# Reshaping a nanobody against an actinomycete monooxygenase

A loop proline, the first of a consecutive pair, is the landmark of this site on an antibiotic biosynthesis monooxygenase from Actinomycetes. Its loop runs into a strand beside a helical surface.

Target sequence: MTSKDTVAVLIEIHANAGQERQARDALLHAIQTSDKPGLVSSTEYEDLDDSGAFYAVQVWESEDAFHAHMKDAAENGMNEAIKVLREPPKTAVLRALG

Starting nanobody: EVQLVESGGGLVKPGGSLRLSCAASGFTFSDYAMAWFRQAPGKEREFVSAISAYGSTEYADSVKGRFTISRDNAKNSLYLQMNSLRAEDTAVYYCAAGSGPRLYPQDYLYLVWGQGTLVTVSS

In silico complex, binder last:
Amino acid sequence: MTSKDTVAVLIEIHANAGQERQARDALLHAIQTSDKPGLVSSTEYEDLDDSGAFYAVQVWESEDAFHAHMKDAAENGMNEAIKVLREPPKTAVLRALG
Amino acid sequence: EVQLVESGGGLVKPGGSLRLSCAASGFTFSDYAMAWFRQAPGKEREFVSAISAYGSTEYADSVKGRFTISRDNAKNSLYLQMNSLRAEDTAVYYCAAGSGPRLYPQDYLYLVWGQGTLVTVSS
Repeated sequence: MTSKDTVAVLIEIHANAGQERQARDALLHAIQTSDKPGLVSSTEYEDLDDSGAFYAVQVWESEDAFHAHMKDAAENGMNEAIKVLREPPKTAVLRALG
Repeated sequence: EVQLVESGGGLVKPGGSLRLSCAASGFTFSDYAMAWFRQAPGKEREFVSAISAYGSTEYADSVKGRFTISRDNAKNSLYLQMNSLRAEDTAVYYCAAGSGPRLYPQDYLYLVWGQGTLVTVSS
């Protein structure tokens, strides 16, 4: 599954003060639905120095698969999840160097 | 609070010009791609133009050569200069912020939206 079309997506979110648990749960919930076509892996992290910061590293078979996921997420509650964040999620779409 | 507020809409005759503005607050504006979309009554929302965090731009074919997108990171503002306006440009225009620096024409890749400003092109 590590073809040259494979991309990694790094996601960074920052919770509103006092909404850290809700932001954490929203990040985890976004990946818990069944059937994410093209998702290879997803690992979620909390920042050890900032209790309001959370990260995910996802690997997708292609950028198109990631975009299809984002379209589905937009239809299924992403708007509510971003309300607990103090800024929009930051994403980077990445290709492995080696 | 993350917020986008559009302004500059109004009534204009065919062939006229308008400049739309979008004031952003509550986030690091310079890190994000920004876009304009529009929606005419009874129609689907459509892409108008986007500008990346790096300054590269994209335009829908229907507005190329007539519309110019720009951003001023010092003022946290996005602009759309609309020239040679046509009746078909009548719509509510929306400002949107992406989730990273790359621009895309697909509306579902933009996570934050303004409430829109109405542009009416009519004799």

That proline is target Pro88. The nanobody's N terminus and CDR1 gather around it, while CDR3 reaches strand residue Thr91 and the helix carrying Glu63, His67 and Met70. Numbering is sequential along each chain and follows no antibody scheme.

All structures and binding outcomes here are computed, not measured. Each variant makes one replacement in the parent sequence, meaning the best nanobody so far.

## Leu109→Asp

Leu109 in CDR3 rests against target His67 and Met70. What happens with aspartate in its place?

Prediction: The modelled interface deteriorates, and no reliable binding pose emerges. A short, charged side chain probably suits the greasy methionine surface poorly.

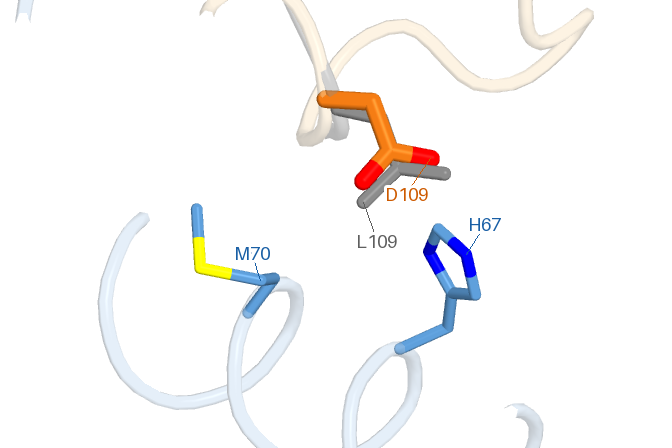
Leu109→Asp beside target His67 and Met70, with the old side chain gray, the new one orange and target residues blue. Each close-up shows one of several predicted models, with close polar atoms joined by dashes; a bond that most other predictions lack is treated as absent in the text.

## Arg102→Gln

Arg102 in CDR3 forms a salt bridge with target Glu63. Can neutral glutamine stand in?

Prediction: This variant underperforms in silico and cannot be placed confidently on the target. Glutamine cannot form the salt bridge, although this result alone does not establish that as the cause.

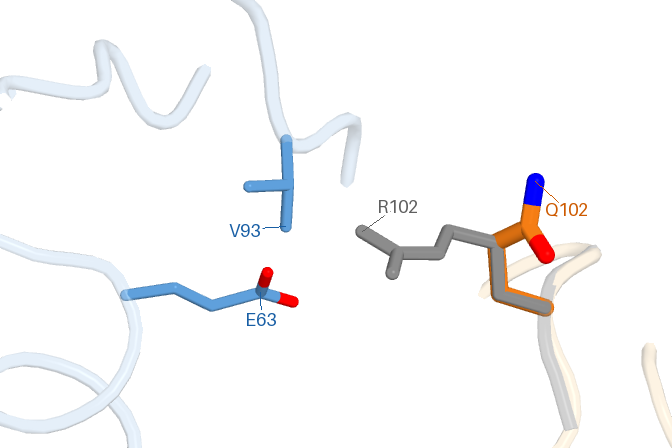
Arg102→Gln, overlaid on the parent's pose, near target Glu63 and Val93.

## Leu111→Gly

Leu111 in CDR3 lies against target Pro89. What follows when glycine takes over?

Prediction: The replacement is predicted to be damaging, leaving the binding pose uncertain. Glycine removes nonpolar surface and adds backbone freedom, either of which could unsettle the loop.

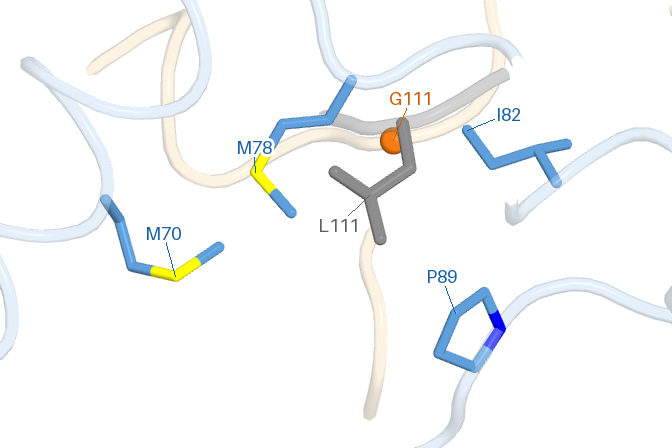
Leu111→Gly with target Met70, Met78, Ile82 and Pro89.

## Arg102→Phe

How does phenylalanine fare in place of nanobody Arg102, the salt-bridge partner of target Glu63?

Prediction: The modelled interface deteriorates. No dependable pose is found, perhaps because a wholly nonpolar ring is a poor neighbour for a carboxylate.

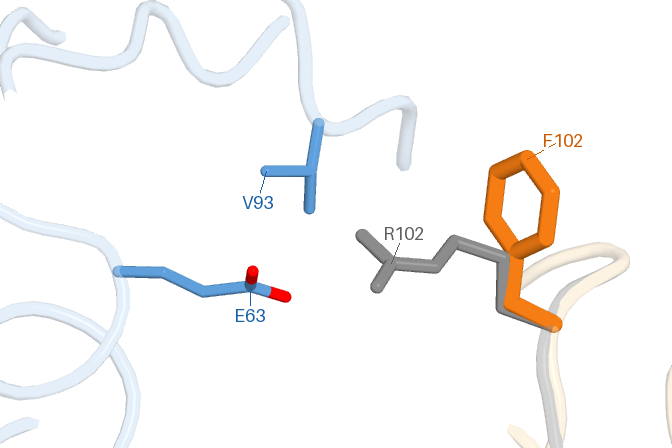
Arg102→Phe, overlaid on the parent's pose, near target Glu63 and Val93.

## Tyr108→Glu

Tyr108 in CDR3 covers target His67, Met70 and Lys71. What does glutamate do here?

Prediction: It underperforms in silico, with no trustworthy placement of the nanobody. Glutamate could in principle pair with the lysine, but that apparently cannot make up for a broad ring lying along the helix.

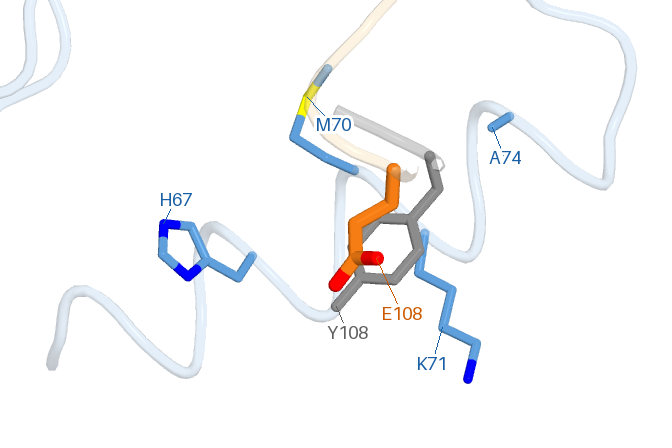
Tyr108→Glu with target His67, Met70, Lys71 and Ala74.

## Pro105→Gly

Pro105 in CDR3 makes no consistent contact with the target. Does exchanging it for flexible glycine matter?

Prediction: The replacement is predicted to be tolerated. Glycine likewise finds no regular partner, and the proline's rigidity seems dispensable. With no clear gain, the parent sequence keeps proline.

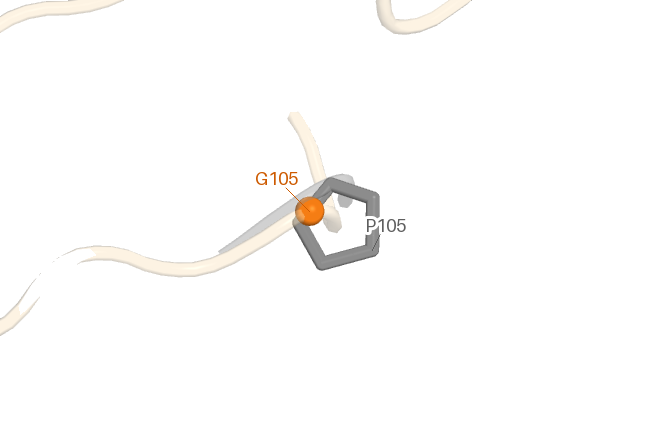
Pro105→Gly, with no target residue near enough to be drawn.

## Leu111→Tyr

What if nanobody Leu111, which touches target Pro89, becomes the larger tyrosine?

Prediction: The variant performs about as well as the parent sequence in silico and is not carried forward. Tyrosine keeps the contact with target Pro89 and also reaches Met70 and Ile82. Taken with the glycine result, this suggests that the position needs a substantial side chain but gains little from extra reach.

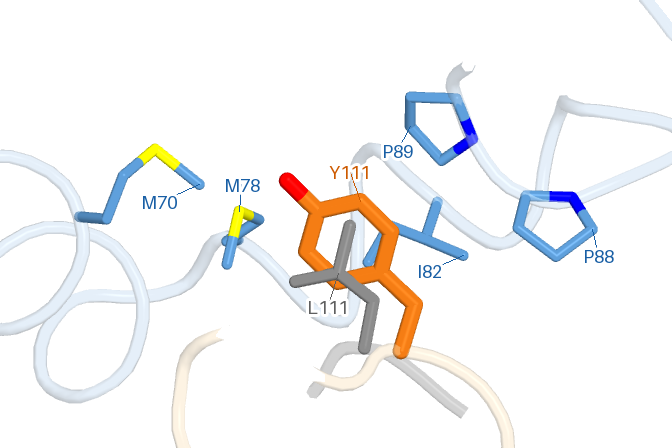
Leu111→Tyr among target Met70, Met78, Ile82, Pro88 and Pro89.

## Arg102→His

Nanobody Arg102 pairs its positive charge with target Glu63. What is the effect of histidine?

Prediction: The modelled interface holds roughly level, and the parent sequence keeps arginine. Histidine has no persistent target contact, and nanobody Tyr104 no longer rests on target His67. Elsewhere, nanobody Val2 meets target Arg86, while Thr28 and Tyr32 in CDR1 gain hydrogen bonds to target Glu87.

These gains may offset the missing salt bridge, which appears not to be indispensable. The contacts do not explain why histidine permits this adjustment when glutamine and phenylalanine do not.

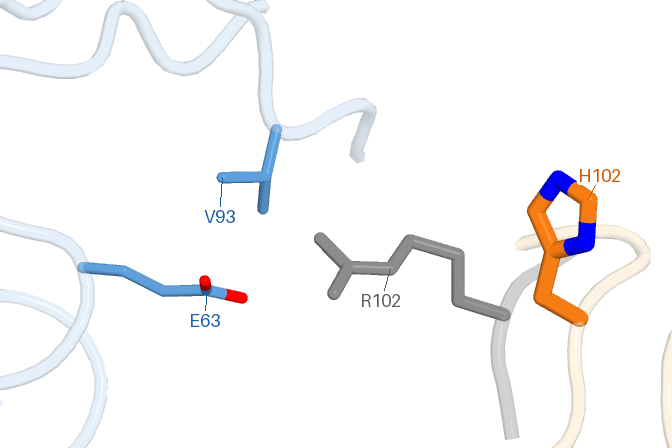
Arg102→His near target Glu63 and Val93.

## Tyr32→Arg

Tyr32 in CDR1 hydrogen-bonds to the backbone of target Pro88 and leans on Pro88 and Lys90. How does arginine compare?

Prediction: The modelled interface improves, and this variant becomes the parent sequence. Arginine gives up the contact with target Lys90, stays against Pro88, and hydrogen-bonds to the backbones of both Pro88 and Pro89. Nanobody Ser99 also settles against target Thr91.

Within a chain, proline offers a backbone carbonyl but no amide hydrogen. Arginine's flexible arm and donor-rich tip probably suit these neighbouring acceptors better than a tyrosine hydroxyl does.

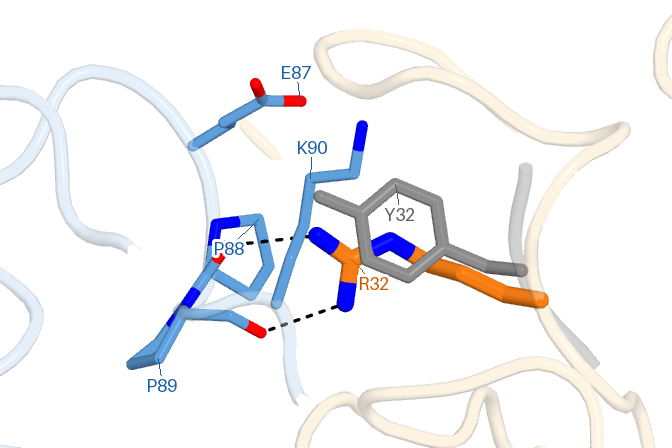
Tyr32→Arg beside target Glu87, Pro88, Pro89 and Lys90.

## Ser99→Tyr

Ser99 in CDR3 touches target Thr91 and hydrogen-bonds with it, including backbone to backbone. What comes of putting tyrosine here?

Prediction: The replacement is predicted to be advantageous and joins Arg32 in the parent sequence. The hydrogen bonds to target Thr91 disappear, but tyrosine nestles against Phe66, His67, Met70, Thr91 and Val93, and hydrogen-bonds to His67. Spanning the largely nonpolar surface between helix and strand likely outweighs the bonds surrendered.

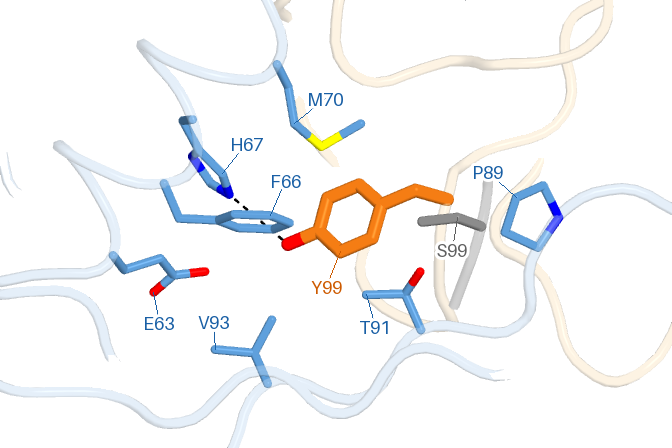
Ser99→Tyr among target residues including Phe66, His67, Met70, Thr91 and Val93.

## Gly26→Phe

Gly26 in CDR1 only grazes target Arg86 and Glu87. What does phenylalanine change?

Prediction: The variant outperforms the parent sequence in silico and takes its place. The ring lies on target Pro88, a contact that neighbouring nanobody Phe27 gives up. The backbones of nanobody Phe27 and Thr28 now hydrogen-bond to target Glu87, and nanobody Val2 reaches target Ile82.

Aromatic faces pair well with proline rings, so the benefit plausibly combines that packing with a better-seated CDR1 backbone.

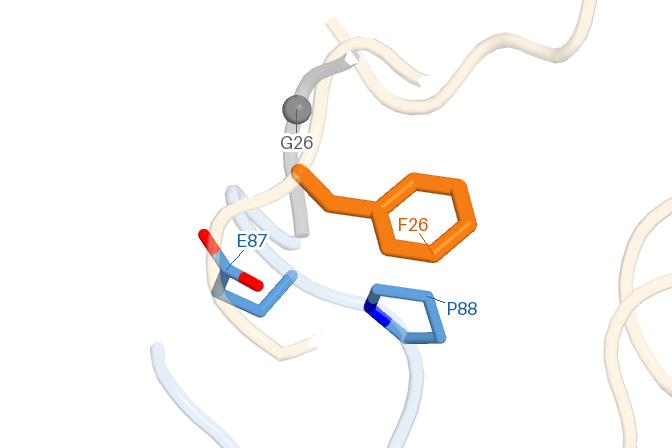
Gly26→Phe beside target Glu87 and Pro88.

## Leu109→Ala

Nanobody Leu109 still sits against target His67 and Met70. Can the smaller alanine serve?

Prediction: The modelled interface deteriorates sharply. Alanine merely brushes target Met70. New contacts from nanobody Thr28 to target Glu87 and from nanobody Asp31 to target Lys90 do not compensate, nor does a backbone hydrogen bond between nanobody Tyr99 and target Thr91. Since aspartate also fares poorly, leucine's nonpolar bulk is probably what counts.

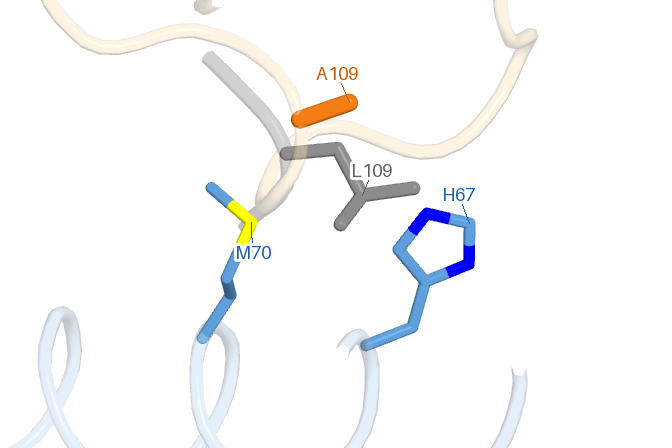
Leu109→Ala beside target His67 and Met70.

## Phe26→Val

Nanobody Phe26 covers target Pro88. How does the compact, branched valine perform there?

Prediction: It underperforms in silico. Valine only skims target Arg86 and Glu87, and nanobody Phe27 returns to target Pro88. The backbone bonds from nanobody Phe27 and Thr28 to target Glu87 vanish, as does the contact of nanobody Val2 with target Ile82. Valine seems unable to hold the arrangement that the ring supports.

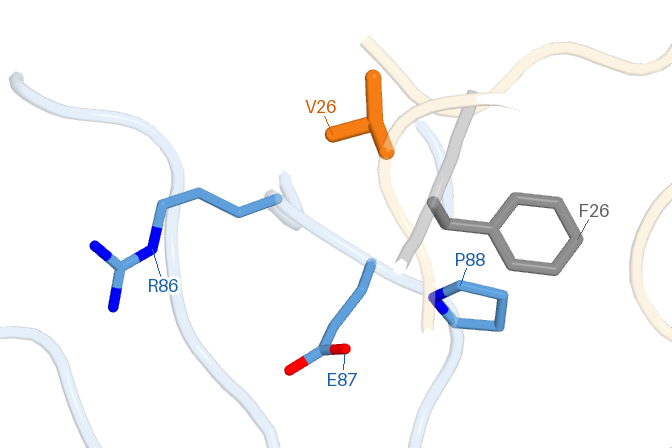
Phe26→Val near target Arg86, Glu87 and Pro88.

## Phe26→Leu

Can leucine, a longer aliphatic residue, take the place of nanobody Phe26 against target Pro88?

Prediction: The replacement is predicted to be damaging. Leucine makes only glancing contact with target Arg86 and Glu87. Nanobody Phe27 moves back onto target Pro88 and loses its backbone bond to Glu87, while nanobody Val2 leaves target Ile82. With glycine, valine and leucine all trailing phenylalanine, a flat aromatic face appears to matter more than hydrophobicity alone.

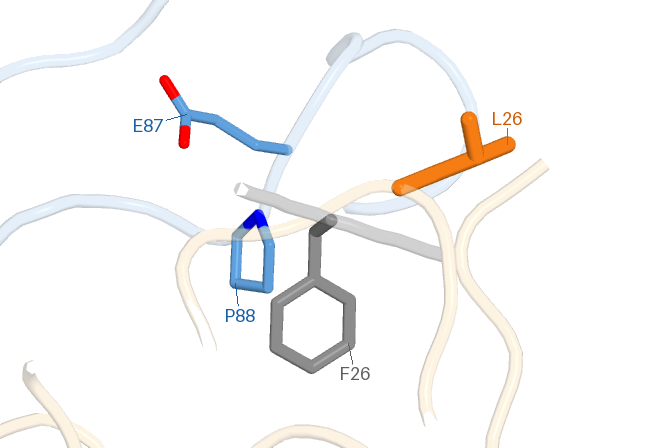
Phe26→Leu near target Glu87 and Pro88.

## Gly100→Met

Gly100 in CDR3 lies at the edge of contact with target Thr91. What happens when it becomes methionine?

Prediction: The variant underperforms by a wide margin in silico. Methionine rests on target Thr91, and nanobody Tyr99 gains a backbone bond to that residue. Nanobody Thr28 and Asp31 add packing against target Glu87 and Lys90, respectively.

However, Tyr99 loses its contacts with target Phe66 and His67, including the hydrogen bond. Glycine's small size or backbone freedom probably lets the adjacent tyrosine seat fully.

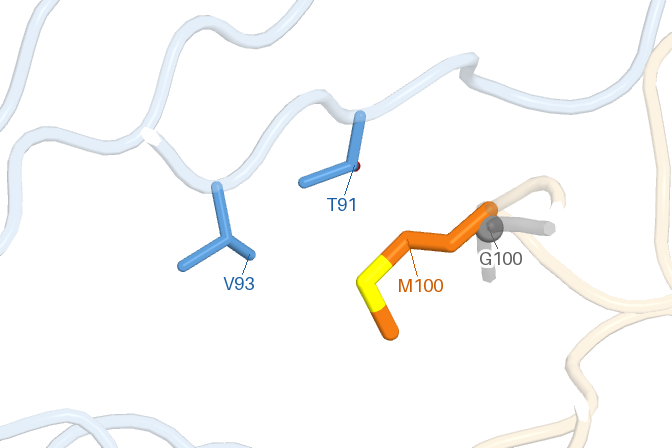
Gly100→Met beside target Thr91 and Val93.

## Arg32→Trp

Nanobody Arg32 touches target Pro88 and hydrogen-bonds to the backbones of Pro88 and Pro89. What does tryptophan do instead?

Prediction: The modelled interface deteriorates, so arginine stays. Tryptophan lies against target Glu87, Pro88 and Lys90 and keeps the bond to Pro89, but not the one to Pro88. Nanobody Phe27 and Thr28 lose their backbone bonds to target Glu87.

Nanobody Phe26 and Asp31 gain packing on target Glu87 and Lys90, respectively, and nanobody Tyr99 gains a backbone bond to target Thr91. The hydrogen bonding along the target loop appears to be worth more than these additions.

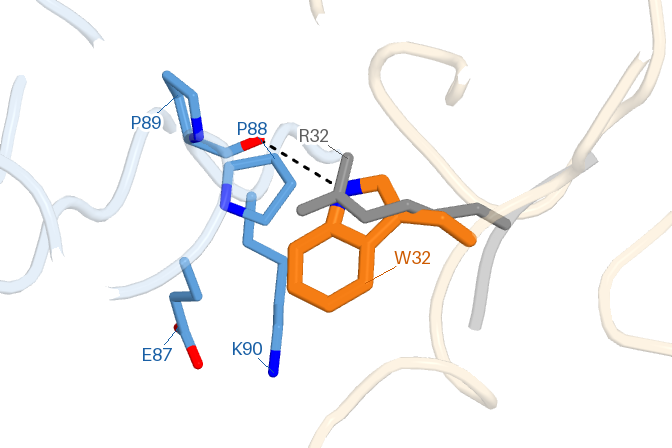
Arg32→Trp beside target Glu87, Pro88, Pro89 and Lys90.

## Gly26→Phe/Tyr32→Arg/Ser99→Tyr

The best design overall combines these three replacements. It far outperforms the starting nanobody in silico, and its interface is predicted with confidence.

Final sequence: EVQLVESGGGLVKPGGSLRLSCAASFFTFSDRAMAWFRQAPGKEREFVSAISAYGSTEYADSVKGRFTISRDNAKNSLYLQMNSLRAEDTAVYYCAAGYGPRLYPQDYLYLVWGQGTLVTVSS

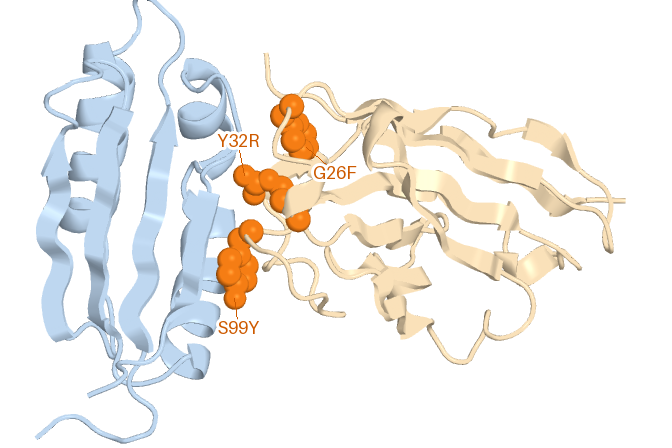
The whole final complex, with the target pale blue, the nanobody pale orange and side chains that differ from the start as orange spheres.

## What does this target want from a binder?

At the target's Glu87–Pro89 loop, the predictions favor an aromatic ring at binder position 26 to cover Pro88, and arginine at 32 to bond with the proline carbonyls. Between the target's helix and strand they favor tyrosine at binder position 99, with glycine beside it at 100.

Around these, the models prefer nonpolar bulk at binder position 109 against target His67 and Met70, tyrosine over glutamate at 108, and leucine or tyrosine at 111 against target Pro89. At binder position 102, near target Glu63, arginine or histidine does better than glutamine or phenylalanine.

The predictions argue most strongly against shrinking binder Leu109 or putting a bulky residue in place of Gly100. They also disfavor aspartate at 109, glycine at 111, aliphatic substitutes for Phe26 and tryptophan for Arg32. Added contacts alone do not ensure a better modelled interface, especially when they displace well-seated neighbours.